A binder for this winged helix-turn-helix transcriptional regulator from Actinomycetota faces two kinds of surface. The target's helices display leucine, isoleucine and phenylalanine side chains, while a loop presents exposed backbone among charged and nonpolar groups. The chemical problem is to cover the oily surface without stranding polar groups that would otherwise bond to water.

Target sequence: MTAPTDEEYRRLLAFRTELRRFIRWSETAAADAGLTPALHQLLLAIRGHDDATGPATIGSVAEALLVRHHTAVELAQRAEQEGLIVRRRDEDDQRRVLLALTRRGAARLDRLSEMHLEQIGGLAERLTAVTARR

Starting minibinder, 76 residues: DFDFLERLVEKLGPKNFAILIIDFYQFYQYYKDYEDDDDFYDLYRRLKRRNRRRFGLDDDDDFDFDDLLDFFRIIL

The predicted pose of the binder on its target:
């Protein structure tokens, strides 16, 4: 295994810089909309849940966020306290807790999603350009 | 070496590639200090499974995912 060349180091730095710039922008945009990054990701996990597998649950959210079950419970509790989601027990299985966005939660997420769609396209172009350089 | 990144761009297209990169970046930033924890590799396996499902990929694509994780270990 050989050490990277100067050009390879330059490309690594460029890739890292573009990615960090996008993430910082995303966190700032969420904060301006009144959402922490964790709450933003929770709302996305609920909204993007594949309905073919049933409604969103604490379990499906924990999987989508890659967190432990108790962490998903704490996030959902916080989001419910802020009026962003509702929690209810499954009629068919009282041990399952179902999650849905409120109108307020959906509205905040929709606003952020519109901004992110444009910015993701720009990031995709920049990362592809850095990756393909030779 | 950047060959695996080019394969991912070709396989996914630019937009899906960016989504994959963001997902791995956020995972690594949250969990890099816990690589010695048994939970890290369980969460990483879940990360790979999520992206396989998201993009219609299979187990063979885990090699490029493992290379991507190693790439982030180098740059972050």

Binder helices 1, 2 and 4 meet the helical surface around target Phe15, Leu19 and Leu123, and helix 3 lies along the loop at target Leu66. Each step applies swaps to the parent, the best design so far. Nothing here has been assayed; all structures and effects on binding are a model's predictions.

## Step 1: F17L and Q26E

With F17L and Q26E in place, predicted binding falls sharply. Phe17 in binder helix 2 rests against target Phe15, whereas the smaller leucine finds no lasting partner. Binder residue 26 only grazes target Gln41 in either form. Lost aromatic contact is the likelier cause, though the added charge cannot be excluded.

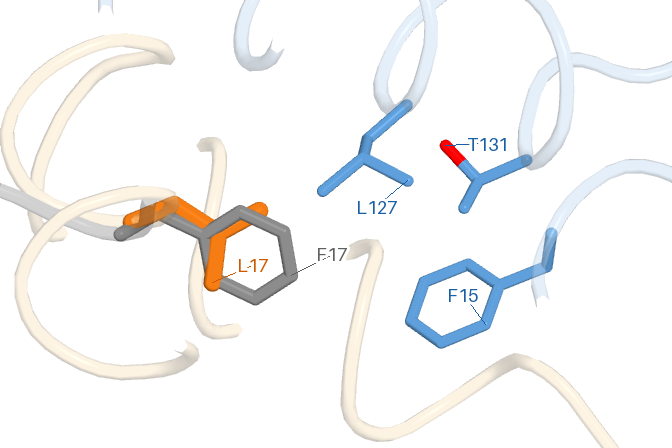
The F17L swap, with the old side chain gray, the new one orange, and target Phe15, Leu127 and Thr131 blue. The close-ups each come from a single predicted structure, whose polar contacts are dashed; only those that persist from model to model count as bonds in the text.

## Step 2: F17L and I75F

For F17L with I75F, the prediction is greatly reduced binding. Binder Leu17 again loses target Phe15. In helix 4, Phe75 keeps the contact with target Leu12 and the backbone hydrogen bond to target Arg16, but no longer nestles against that arginine. Two large losses sharing F17L cast suspicion on it, although it is never tested alone.

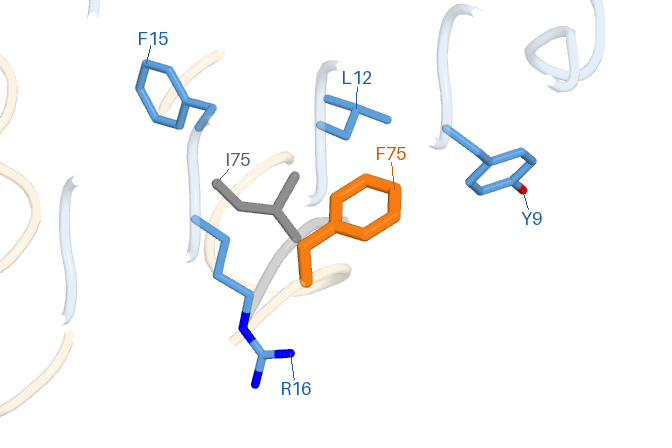
The I75F swap beside target Leu12, Phe15 and Arg16.

## Step 3: F2D and A18E

The F2D/A18E variant's computed affinity decreases steeply. In the parent, Phe2 covers target Glu8, Arg11 and Leu12, and Ala18 fits against target Leu123 and Ala124. The variant cannot be placed reliably, so its contacts are unknown. Carboxylates are costly to strip of water, which probably makes them poor replacements for these nonpolar groups.

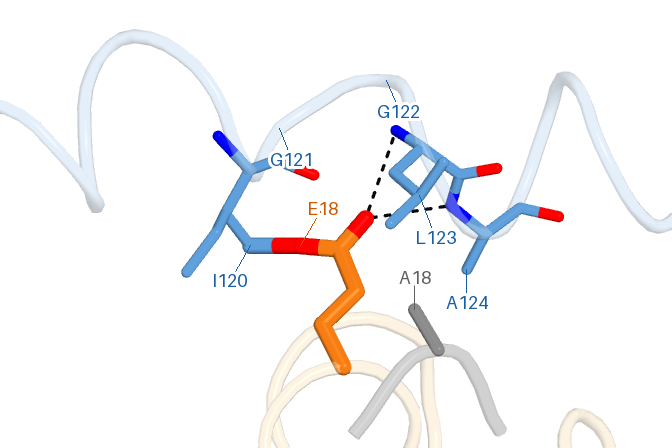
The A18E swap near target Ile120, Leu123 and Ala124.

## Step 4: P14L and L76Y

With P14L and L76Y, modelled binding falls. Binder residue 14 moves from target Ala124 to Thr128, while farther along helix 2, Phe17 loses target Phe15 and Ala18 loses target Leu123. The binder's terminal residue 76 stays marginal. Replacing compact, rigid proline may shift how the helix sits.

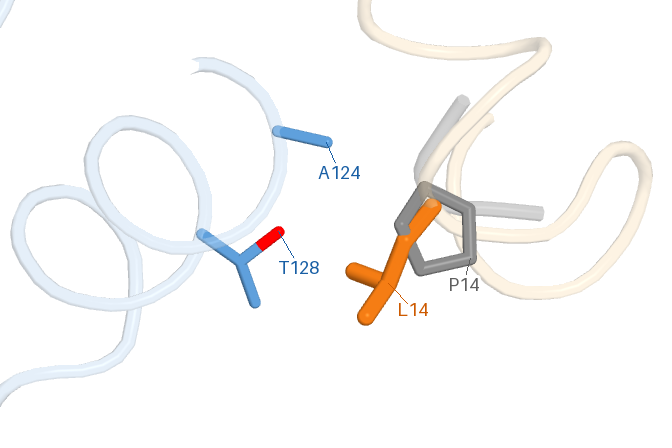
The P14L swap with target Ala124 and Thr128.

## Step 5: F27L and R50M

The prediction for F27L with R50M is reduced binding. Arg50 in binder helix 3 hydrogen-bonds to the backbone of target Ala64 and lies against target Leu66. Methionine, whose side chain has no donor, keeps neither interaction. Binder Leu27 also gives up a faint contact with target Leu66, so both swaps may contribute.

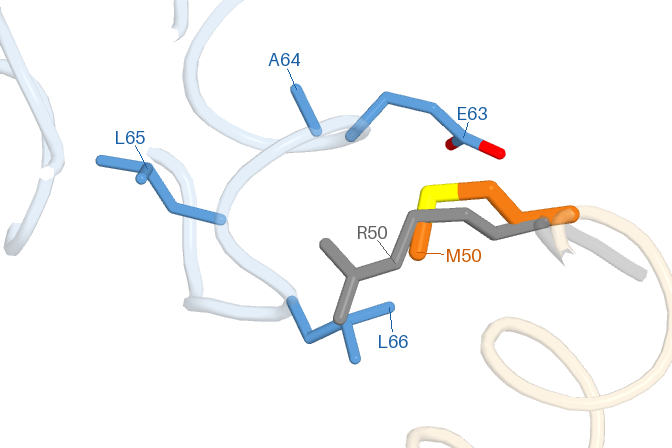
The R50M swap beside target Glu63 through Leu66.

## Step 6: I21F and Y25S

The I21F/Y25S variant's predicted affinity decreases greatly, and no dependable model of its complex emerges. In the parent's helix 2, Ile21 sits among target Phe15, Leu19 and Leu127, and Tyr25 covers target Leu19 and Ile23. Phenylalanine may crowd the first site, while little serine may leave the second bare.

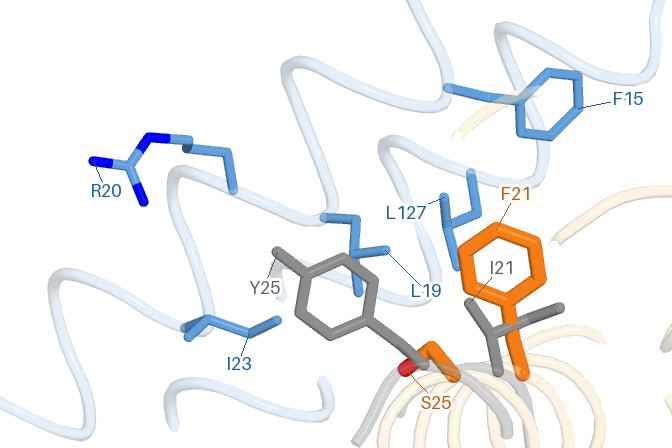
The I21F and Y25S swaps among target Phe15, Leu19, Ile23 and Leu127.

## Step 7: Y30F and R50Q

With Y30F and R50Q in place, predicted binding stays level, and the parent is retained. Binder residue 30 has no persistent contact in either form. Binder Gln50 still lies against target Leu66, and its hydrogen bond goes to the backbone of target Glu63 instead of Ala64. Comparison with methionine suggests that a donor matters more here than a positive charge.

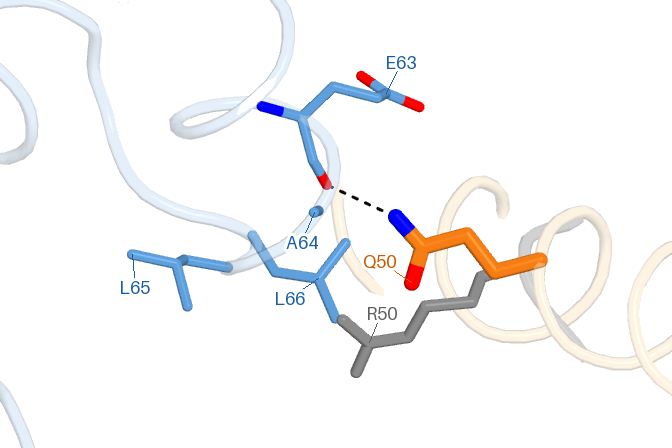
The R50Q swap with target Glu63, Ala64 and Leu66.

## Step 8: L43Q and F71Q

For L43Q with F71Q, the model predicts much weaker binding. Binder Gln43 still meets target Leu66, as leucine does. In helix 4, however, Phe71 covers target Leu12 and Phe15, and glutamine holds neither. Uncovering that hydrophobic patch plausibly accounts for much of the loss.

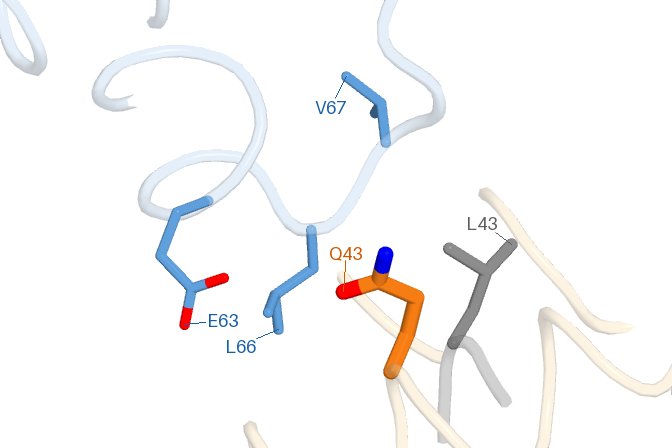
The L43Q swap near target Glu63, Leu66 and Val67.

## Step 9: I21L and F71Y

The I21L/F71Y variant's expected affinity decreases. Binder Leu21, branched differently from isoleucine, retains target Phe15 and Leu127 but loses Leu19. Binder Tyr71, with its added hydroxyl, retains target Leu12 but loses Phe15. Even conservative swaps appear to disturb this cluster, suggesting that shape matters along with hydrophobicity.

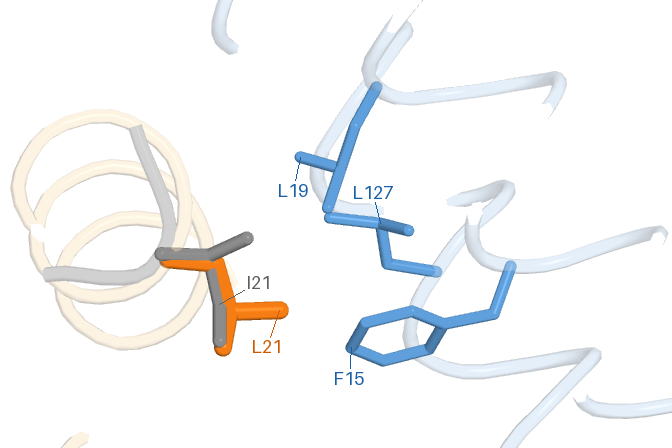
The I21L swap among target Phe15, Leu19 and Leu127.

## Step 10: F2Y and Y25F

With F2Y and Y25F, computed binding falls. Binder Phe25 preserves the contacts with target Leu19 and Ile23. In helix 1, Tyr2 merely brushes target Leu12, where phenylalanine spans target Glu8, Arg11 and Leu12. The contacts point more to the hydroxyl added than to the one removed.

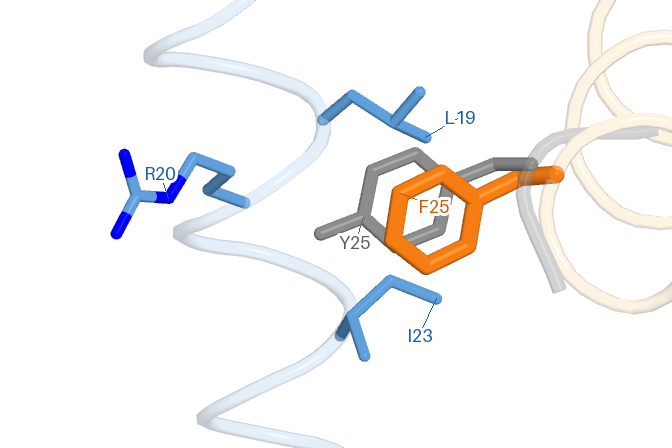
The Y25F swap beside target Leu19, Arg20 and Ile23.

## Step 11: K15R and L43Y

The prediction for K15R with L43Y is enhanced binding, and this variant becomes the parent. Lys15 in binder helix 2 only skims the target, but arginine lies along target Ile120 and hydrogen-bonds to the backbone of target Leu117. In helix 3, the larger Tyr43 reaches target Val67 as well as Leu66. Binder Ile22 also gains target Ile120, and binder Tyr30 bonds to target Thr71. Both swaps extend the interface, so neither earns sole credit.

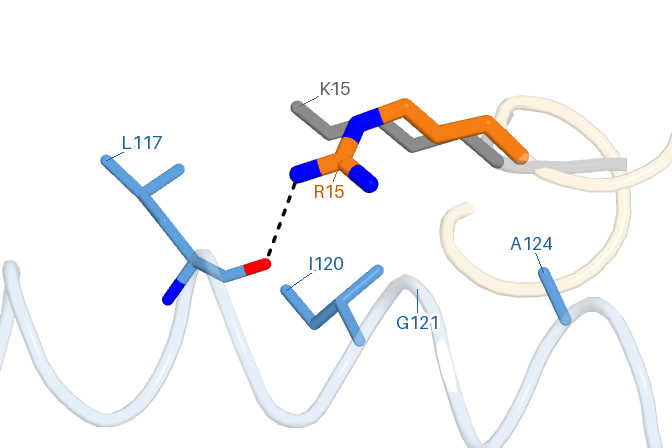
The K15R swap with target Leu117, Ile120 and Ala124.

## Step 12: E6G and F72Q

The E6G/F72Q variant's modelled affinity decreases relative to the new parent. Glu6 in binder helix 1 forms a salt bridge with target Arg11 and touches target Thr131. Glycine does neither and may loosen the helix. In helix 4, polar Gln72 gives up phenylalanine's contact with target Leu19. Either loss could explain the result.

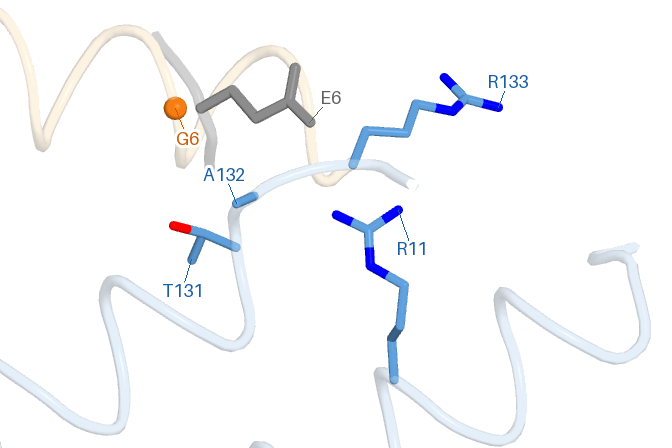
The E6G swap near target Arg11, Thr131 and Arg133.

## Step 13: R15K and R50E

With R15K and R50E in place, predicted binding falls. Returning binder residue 15 to lysine removes the hydrogen bond to target Leu117 and most contact with target Ile120. Binder Glu50 loses target Ala64 and Leu66. Like methionine, its side chain cannot donate to a backbone carbonyl, which fits the proposed need for a donor, though the reversion may share the blame.

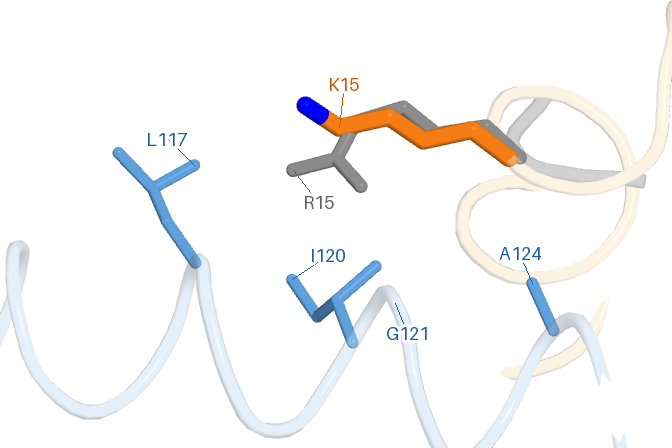
The R15K swap beside target Leu117, Ile120 and Ala124.

## Step 14: Q29E and D39E

For Q29E with D39E, the model predicts stronger binding, and both swaps pass into the new parent. Asp39 in binder helix 3 already forms a salt bridge with target Arg68. Glutamate, one methylene longer, keeps it and also lies against the arginine. That closer fit may outweigh the loss of salt bridges from binder Glu6 and Asp37 and of the hydrogen bond from binder Tyr30. Binder Glu29 has no regular partner, but its charge could act indirectly.

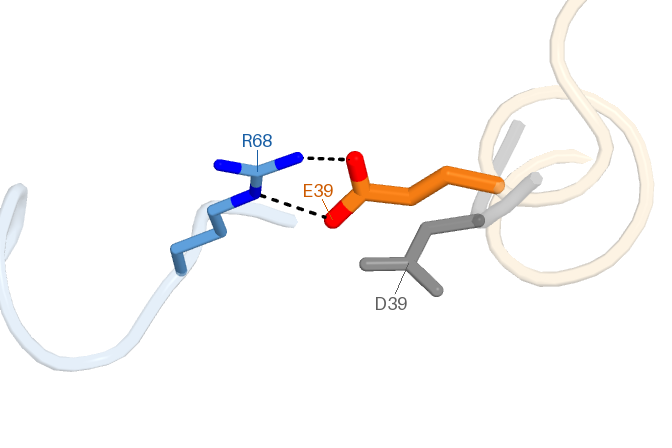
The D39E swap with target Arg68.

## Step 15: D1P and R7K

The D1P/R7K variant's computed affinity is maintained, and the parent stands. Binder Pro1 gains a contact with target Glu8 that aspartate lacks, while binder residue 7 stays uninvolved. Elsewhere, binder Pro14 slips from target Ala124, so small gains and losses may cancel.

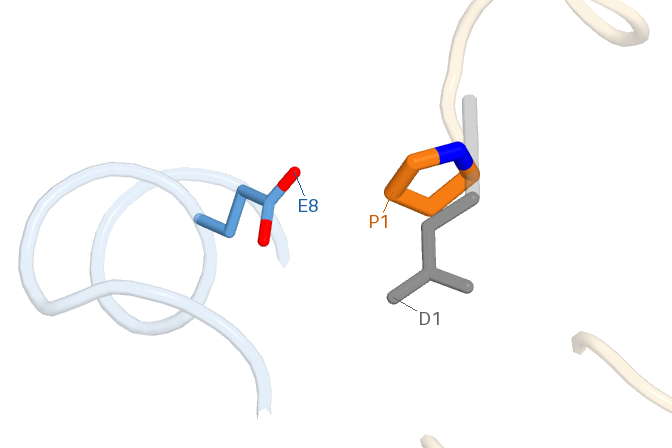
The D1P swap beside target Glu8.

## Step 16: L47F and N51S

With L47F and N51S, expected binding stays level, and neither is kept. In binder helix 3, residue 47 meets target Leu66 as either leucine or phenylalanine, and residue 51 engages nothing consistently. The larger ring seems to be tolerated without finding another partner.

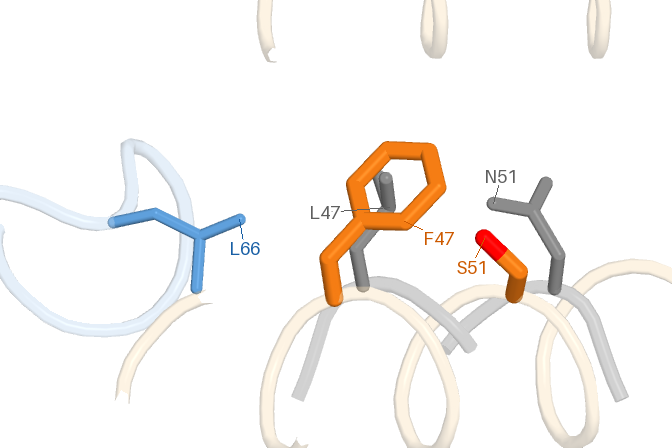
The L47F and N51S swaps with target Leu66.

## Step 17: V9L and E10K

The prediction for V9L with E10K is essentially unchanged binding, so the parent remains. In binder helix 1, Leu9 settles against target Thr128 and Thr131, which valine scarcely reaches, and residue 10 stays unpaired despite its reversed charge. Binder Ile75 meanwhile loses target Phe15, perhaps offsetting the gain.

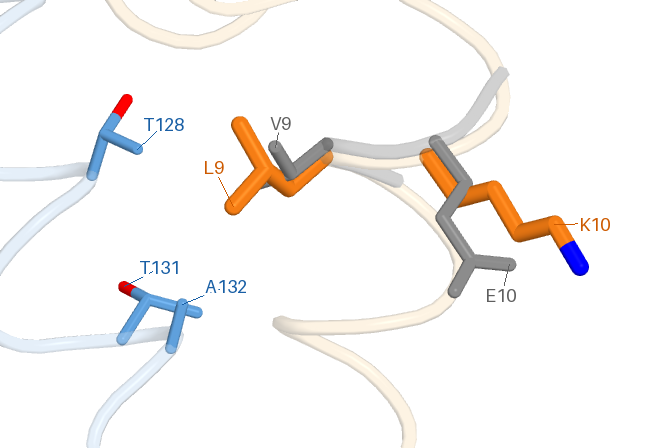
The V9L and E10K swaps near target Thr128, Thr131 and Ala132.

## The resulting design

The best design overall comes from step 14. It carries K15R, Q29E, D39E and L43Y, has a confidently modelled interface, and is predicted to bind better than the start.

Final sequence: DFDFLERLVEKLGPRNFAILIIDFYQFYEYYKDYEDDDEFYDYYRRLKRRNRRRFGLDDDDDFDFDDLLDFFRIIL

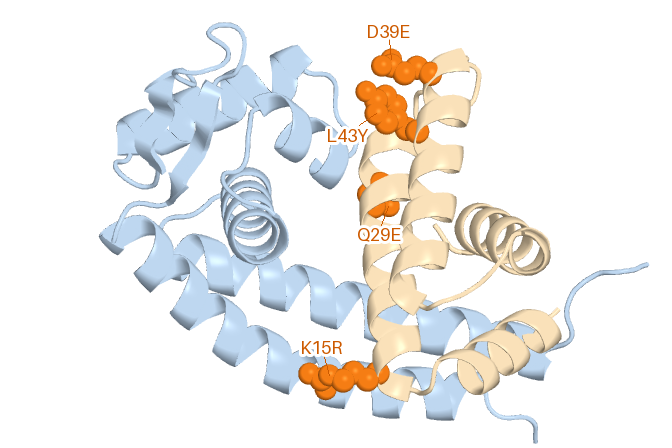
The final complex, with the target pale blue, the binder pale orange, and side chains that differ from the start as orange spheres.

## What this target wants

The predictions favor a closely fitted hydrophobic face against target Leu12, Phe15, Leu19, Leu123 and Leu127. The binder supplies it with phenylalanines at 2, 17, 71 and 72, isoleucines at 21, 22 and 75, compact Pro14 and Ala18, and an aromatic ring at 25. Because the swaps come in pairs, each position's preference is an inference.

Around that core, the favored side chains combine surface contact with a polar bond. Binder Arg15 reaches the backbone of target Leu117, binder Glu39 pairs with target Arg68, and in the final model binder Tyr43 bonds to the backbone of target Val67 and Arg68. Target Leu66 is further enclosed by binder Arg46, which also pairs with target Glu63, by leucine or phenylalanine at binder position 47, and by a donor such as arginine or glutamine at 50.

The predictions argue against putting charged or polar groups in place of the core's nonpolar ones, shrinking its rings, adding hydroxyls at binder positions 2 and 71, reshaping binder Ile21, or removing the donor at 50. Extra peripheral contacts from binder positions 1 and 9 bring no evident gain in predicted binding.